Antibody Fv variants against a cyanobacterial S4 domain protein

The target is an RNA-binding S4 domain-containing protein from Cyanophyceae.

Target sequence: MGLCFPIFLEEKASDNMIKLDQFLKFVGIAPSGGQAKLMIIDGNVKVNGTVETRRGRKLQTTDTVTVDGRTFVVGDVI

Starting Fv, numbered sequentially along each chain: VH: QVQLQESGPGLVKPSQTLSLTCSFSGFSLSTLGVGVGWIRQPSGKGLEWLAHIYWDDEKDYNPSLKSRLTISKDTSKNQVSLKITSVTAADTAVYFCARLDGASESFDSWGQGTLVTVSS VL: DIQMTQSTSSLSASVGDRVTITCRASQSIDDILNWYQQKPGKAVKLLIYWASRLQSGVPSRFSGSGSGTDYTLTISSLQQEDFATYFCQQSWDEPWTFGQGTKLEIK

All structures and binding effects here are computed estimates, which experiments would have to confirm.

1. After heavy E58->M, the modelled interface is plausibly more stable. The glutamate in CDR-H2 only grazes target R54, whereas methionine rests against target R57. Arginine has a hydrocarbon stem beneath its charge, which may suit a flexible nonpolar partner. This design becomes the current lead, the base for further edits until something improves on it.

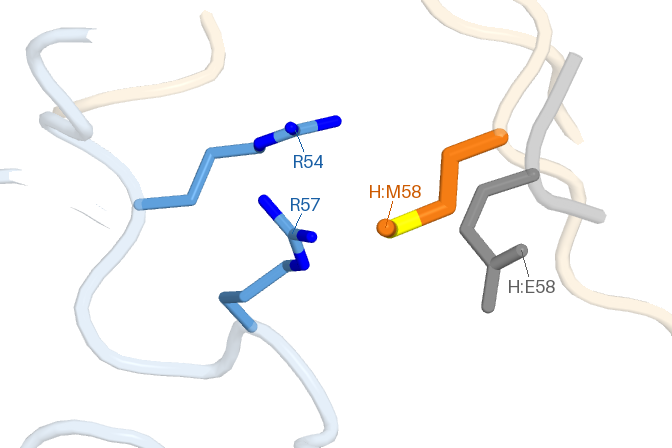
Heavy E58->M with target R54 and R57, showing the old side chain in gray, the new in orange and the target in blue. Here and below, any dashes link polar atoms that lie close in one sampled model; the text counts only contacts that most of the models share.

2. The model says heavy Y54->W/heavy W55->E/light D30->E leaves the interface about as strong. In CDR-H2, heavy W54 keeps a ring against target R54, while heavy E55 largely loses touch with it. In CDR-L1, light E30 gives up a salt bridge and a backbone hydrogen bond to target K37. Heavy E105 regains packing with target R55, perhaps offsetting these losses.

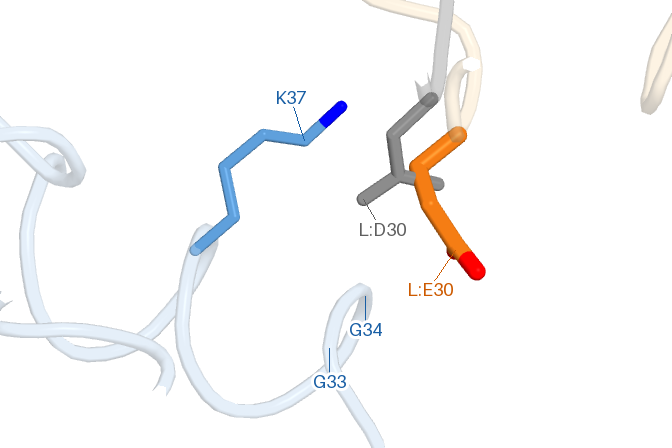
Light D30->E with target G33, G34 and K37.

3. Predicted affinity after heavy Y54->D/heavy E105->Q is sharply reduced. In the current lead, the tyrosine lies against target R54 and the CDR-H3 glutamate forms a salt bridge with target R55. The edited Fv cannot be placed reliably. Removing the partners of two adjacent arginines is a plausible cause, though the edits cannot be separated.

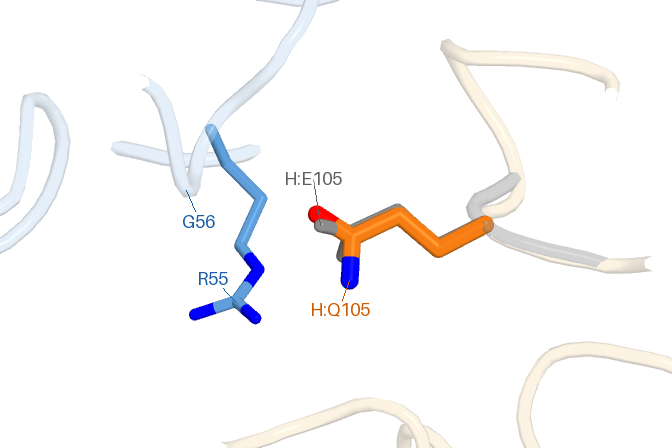
Heavy E105->Q, laid onto the earlier pose, with target R55 and G56.

4. Versus the current lead, heavy G33->L is predicted to bind far worse. This CDR-H1 glycine has no persistent target contact, and the variant yields no trustworthy complex, so contacts do not explain the result. Leucine may crowd its neighbours or disfavor a backbone shape that glycine allows.

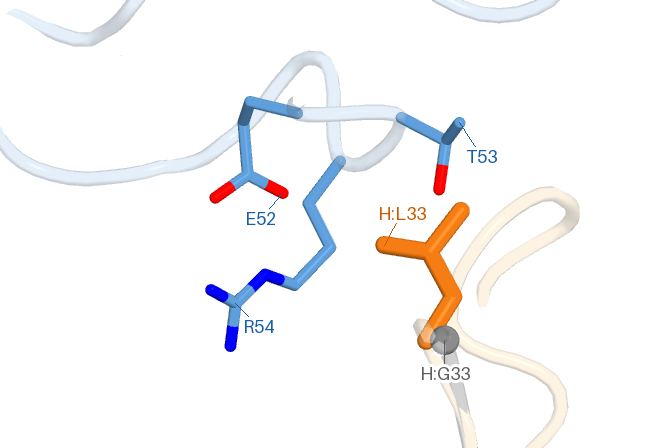
Heavy G33->L, laid onto the earlier pose, with target E52, T53 and R54.

5. Per the model, light D30->S/light E94->L probably lowers affinity a great deal. Serine keeps the backbone hydrogen bond to target K37 but loses the salt bridge. In CDR-L3, leucine abandons the salt bridge to target K19, and light W92 loses its backbone bond to that lysine. Since design 2 tolerates losing the target K37 bridge, light position 94 is the likelier cause.

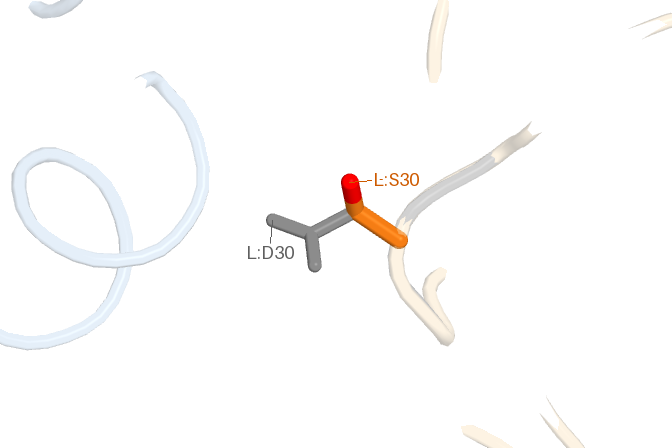
Light D30->S, with the old binder laid onto the new pose.

6. With heavy L32->Y/heavy D60->Y, the computed interface is plausibly as stable as before. Heavy Y32 in CDR-H1 hydrogen-bonds to the backbone of target V51 and T53, which leucine only brushes. Heavy Y60 in CDR-H2 replaces a salt bridge to target K58 with packing. The new contacts bring no net advantage, and neither edit is kept.

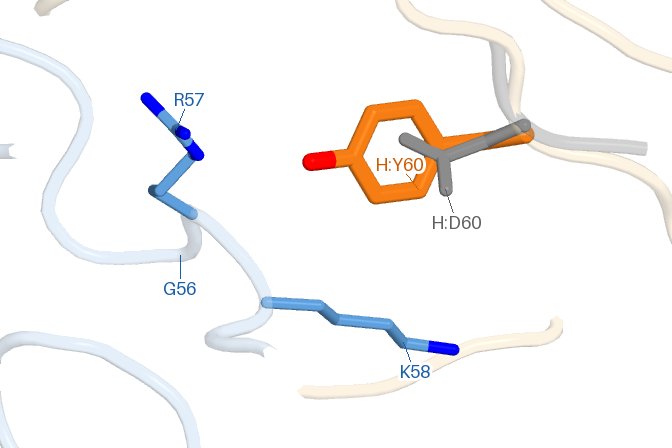
Heavy D60->Y with target G56, R57 and K58.

7. The model says heavy A103->K/light D30->E/light W92->F strengthens the interface. Where alanine in CDR-H3 simply touches target I41, the longer lysine lies along target I41 and T53 and hydrogen-bonds to the isoleucine's backbone. Light E30 moves its salt bridge from target K37 to K25, close to the like-charged target D21. Light F92 keeps the backbone bonds to target K19 and R55 but loses packing with the arginine. The lysine's reach is an attractive explanation, although no edit is isolated. All three enter the current lead.

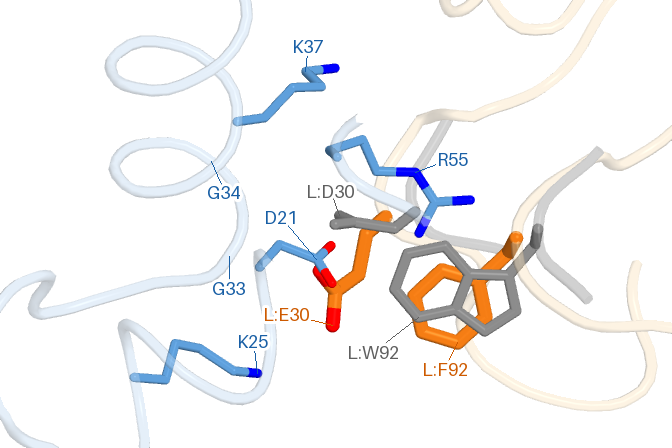
Light W92->F/light D30->E with target D21, K25, K37 and R55.

8. Expected affinity after heavy D56->N/heavy G102->K/light I32->V is greatly reduced. Beforehand, heavy D56 pairs with target R54 despite the nearby target E52, heavy G102 skims target T53 and R54, and light I32 leans on target R55. No dependable arrangement emerges afterwards. Removing an acid and adding a lysine beside these arginines may create repulsion, and valine offers less packing surface.

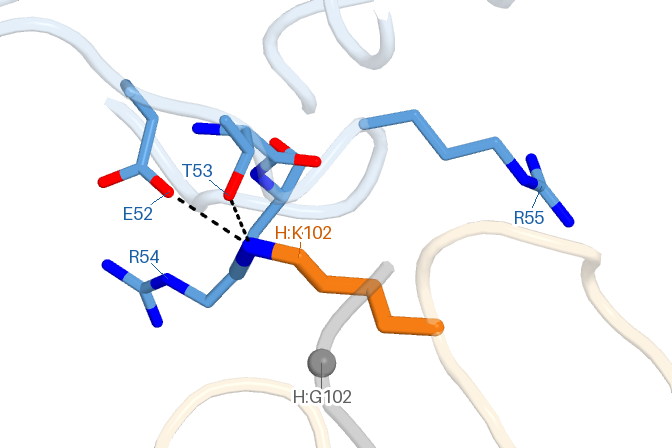
Heavy G102->K with target E52, T53, R54 and R55.

9. Compared with the current lead, light E94->D is predicted to bind about equally well. Glutamate bridges to target K19 and K58, while the shorter aspartate reaches only the latter. Keeping an acid near these lysines may matter more than engaging both. Glutamate stays.

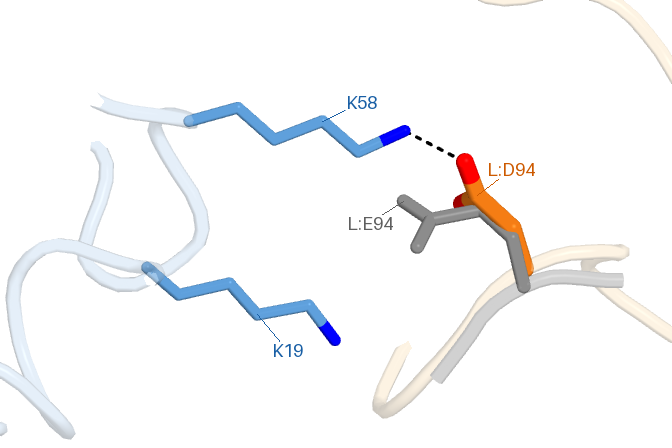
Light E94->D with target K19 and K58.

10. According to the model, heavy E105->Y probably lowers affinity steeply. Glutamate both lies against target R55 and pairs with its charge. Tyrosine instead contacts target R54 and G56, hydrogen-bonding to the glycine's backbone. Backbone bonds from light S91 to target R55 and from light F92 to target K19 also vanish. This single edit suggests that added packing cannot replace the acid facing target R55.

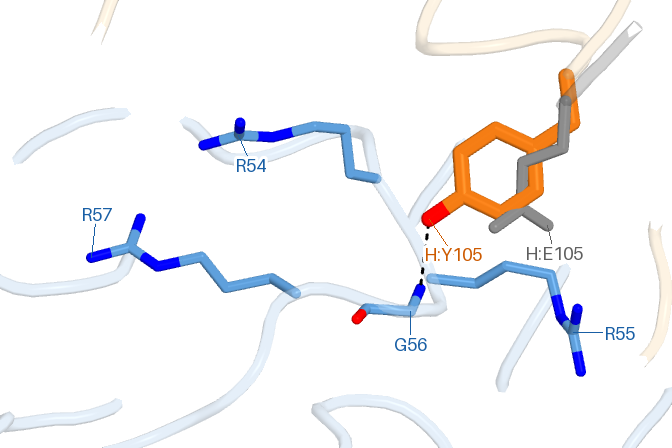
Heavy E105->Y with target R54, R55, G56 and R57.

11. The predicted interface after light D93->Q is plausibly about as stable. The CDR-L3 aspartate forms a salt bridge with target K19, which glutamine scarcely reaches. Light E94 also serves that lysine, and light E30 is no longer near target D21, either of which may cushion the loss. The current lead stands.

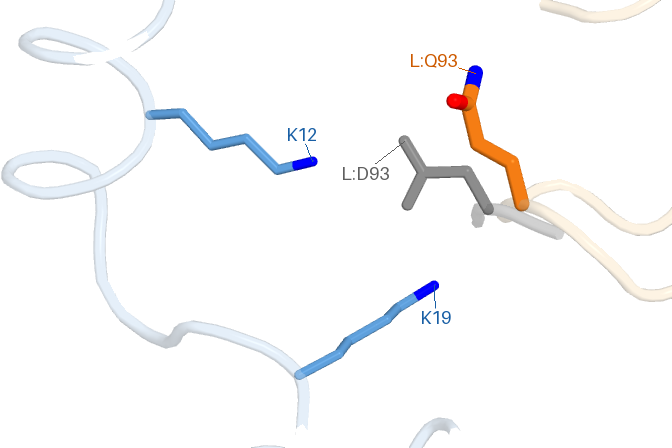
Light D93->Q with target K12 and K19.

12. The model says heavy Y54->F/heavy M58->E/light E94->T weakens the interface severely. Phenylalanine preserves the ring contact with target R54. Heavy E58 leaves target R57, bridging to target R54 and resting on target K58. Light T94 forfeits the salt bridges to target K19 and K58. Reversing the edit of design 1 and removing the light-chain acid may both contribute.

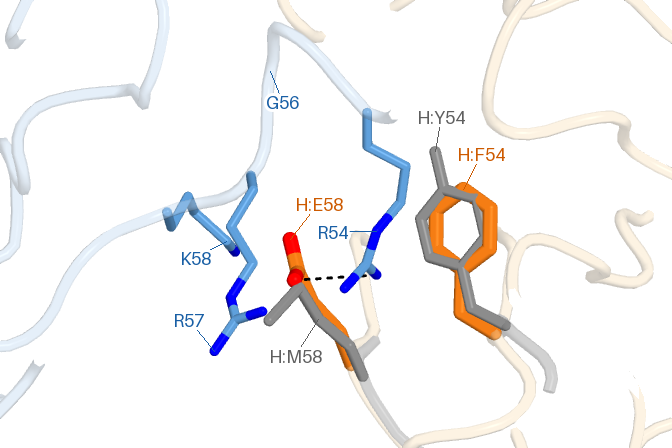
Heavy M58->E/heavy Y54->F with target R54, R57 and K58.

13. Computed affinity after heavy D60->Y/light E30->N is essentially unchanged. Tyrosine trades the salt bridge to target K58 for packing and hydrogen bonds to the backbone of target G56 and K58. Asparagine loses both the attraction of target K25 and the repulsion of target D21, and makes a backbone bond to target K37. These exchanges appear to balance, and neither is kept.

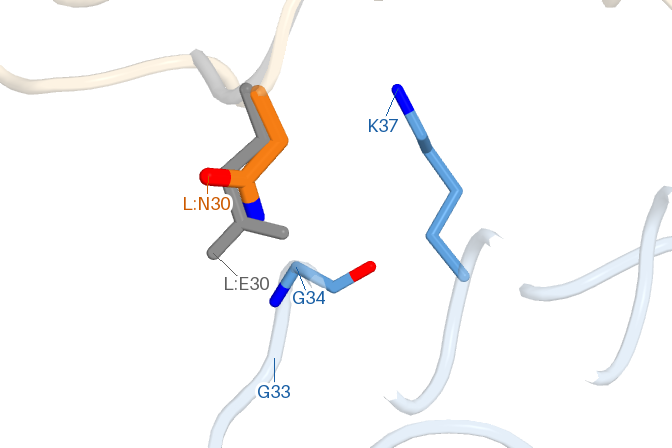
Light E30->N with target G33, G34 and K37, the old binder laid onto the new pose.

14. Against the current lead, heavy M58->W/heavy K103->H/light I32->Q is expected to bind much worse. The replaced side chains lie, respectively, against target R57, target I41 and T53, and target R55. The variant's placement is too uncertain to assign contacts. Rigid rings may fit poorly where flexible chains sit, and glutamine makes a nonpolar contact polar, but their shares are unknown.

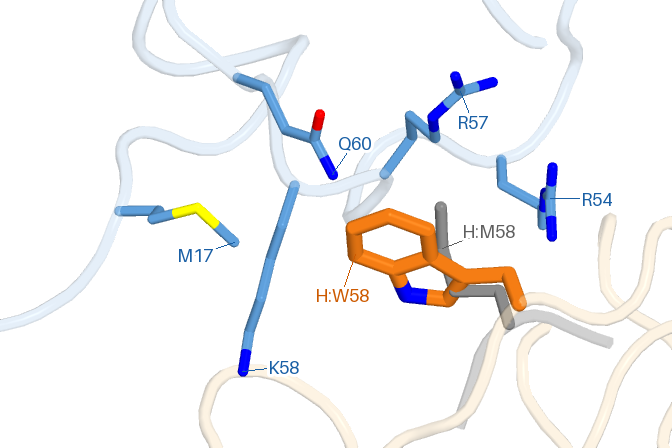
Heavy M58->W with target M17, R54, R57 and K58.

15. Per the model, heavy W55->H/heavy D60->N probably boosts affinity. Histidine retains little of tryptophan's contact with target R54, and asparagine turns the salt bridge to target K58 into a hydrogen bond. Heavy M58 now also lies against that lysine. Light E30 escapes target D21, while light F92 loses its backbone bond to target K19. The contacts do not clearly explain the gain, though CDR-H2 may settle more comfortably. Both edits join the current lead.

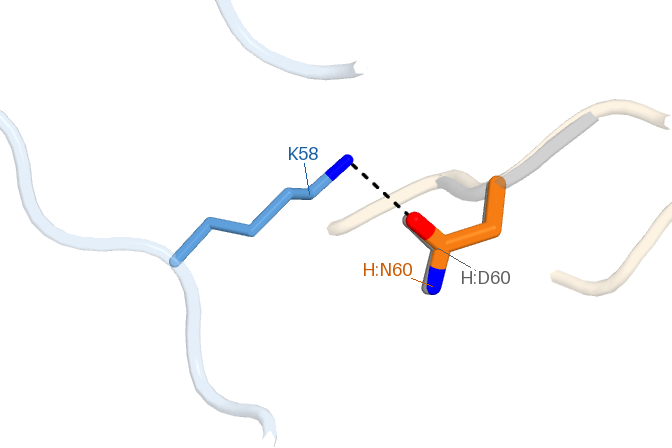
Heavy D60->N with target K58, the old binder laid onto the new pose.

16. After heavy Y54->D/heavy K59->Y/heavy E105->A, the modelled interface is plausibly far less stable. The original residues supply packing with target R54, a backbone bond to target K58 and the salt bridge to target R55. The variant has no reliable binding geometry. As in design 3, losing the ring and the acid together is a likely cause.

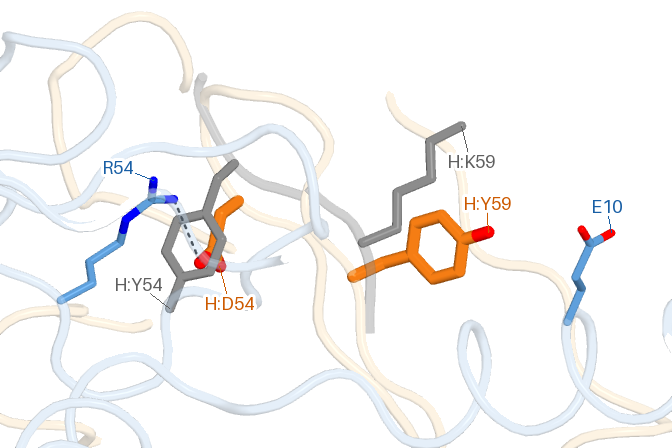
Heavy K59->Y/heavy Y54->D with target E10 and R54.

17. The model says heavy Y54->D/light E30->T weakens the interface. Aspartate exchanges ring packing for a salt bridge to target R54, and threonine loses the backbone bond to target K37. Light E94 also switches from target K19 to K58. With heavy D56 already supplying a countercharge, target R54 may gain more from a ring than from another acid, although the light edit could share the cost.

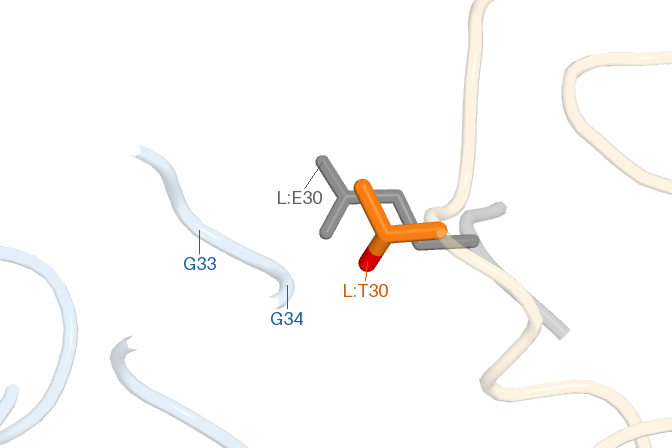
Light E30->T with target G33 and G34.

18. Predicted affinity after heavy M58->E/heavy K103->G/light E94->T is reduced. Heavy E58 keeps contact with target K58 and bonds to its backbone, but leaves target R57. Glycine surrenders most of the contact with target I41 and T53, and threonine cannot form the salt bridge to target K19. A restored backbone bond from light F92 to that lysine apparently fails to compensate.

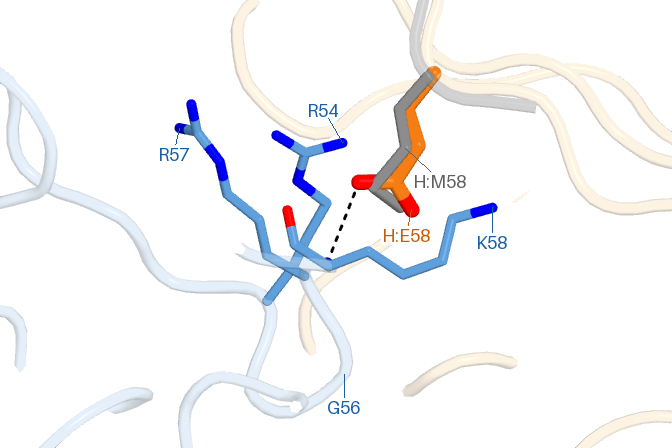
Heavy M58->E with target R54, R57 and K58.

Design 15 is the best overall and is predicted to bind far better than the start. It carries heavy W55->H/E58->M/D60->N/A103->K and light D30->E/W92->F.

Final Fv: VH: QVQLQESGPGLVKPSQTLSLTCSFSGFSLSTLGVGVGWIRQPSGKGLEWLAHIYHDDMKNYNPSLKSRLTISKDTSKNQVSLKITSVTAADTAVYFCARLDGKSESFDSWGQGTLVTVSS VL: DIQMTQSTSSLSASVGDRVTITCRASQSIEDILNWYQQKPGKAVKLLIYWASRLQSGVPSRFSGSGSGTDYTLTISSLQQEDFATYFCQQSFDEPWTFGQGTKLEIK

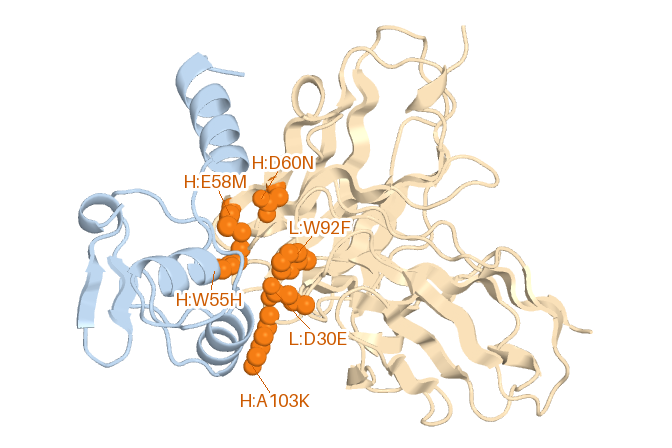
The final complex, with the target pale blue, the binder pale orange and side chains that differ from the start as orange spheres.

The predictions favor a binder that meets the target's basic loop, R54 to K58, with both well-placed acids and packing surfaces. Target R55 takes glutamate at heavy 105, supported by nonpolar light I32 and backbone bonds from light S91 and F92. Target R54 appears to prefer an aromatic ring at heavy 54 alongside the acid at heavy 56. Near target R57 and K58, methionine at heavy 58 is favored over glutamate, while either acid serves at light 94, between target K19 and K58. Lysine at heavy 103, reaching target I41, and the pairing of heavy H55 with heavy N60 are favored within combined edits. Light 30, light 93 and heavy 60 can do without their charge.

The predictions argue against leucine in place of heavy G33 and against replacing heavy E105. Less directly, they disfavor aspartate at heavy 54, a neutral residue at light 94, and a more positive binder surface facing target R54.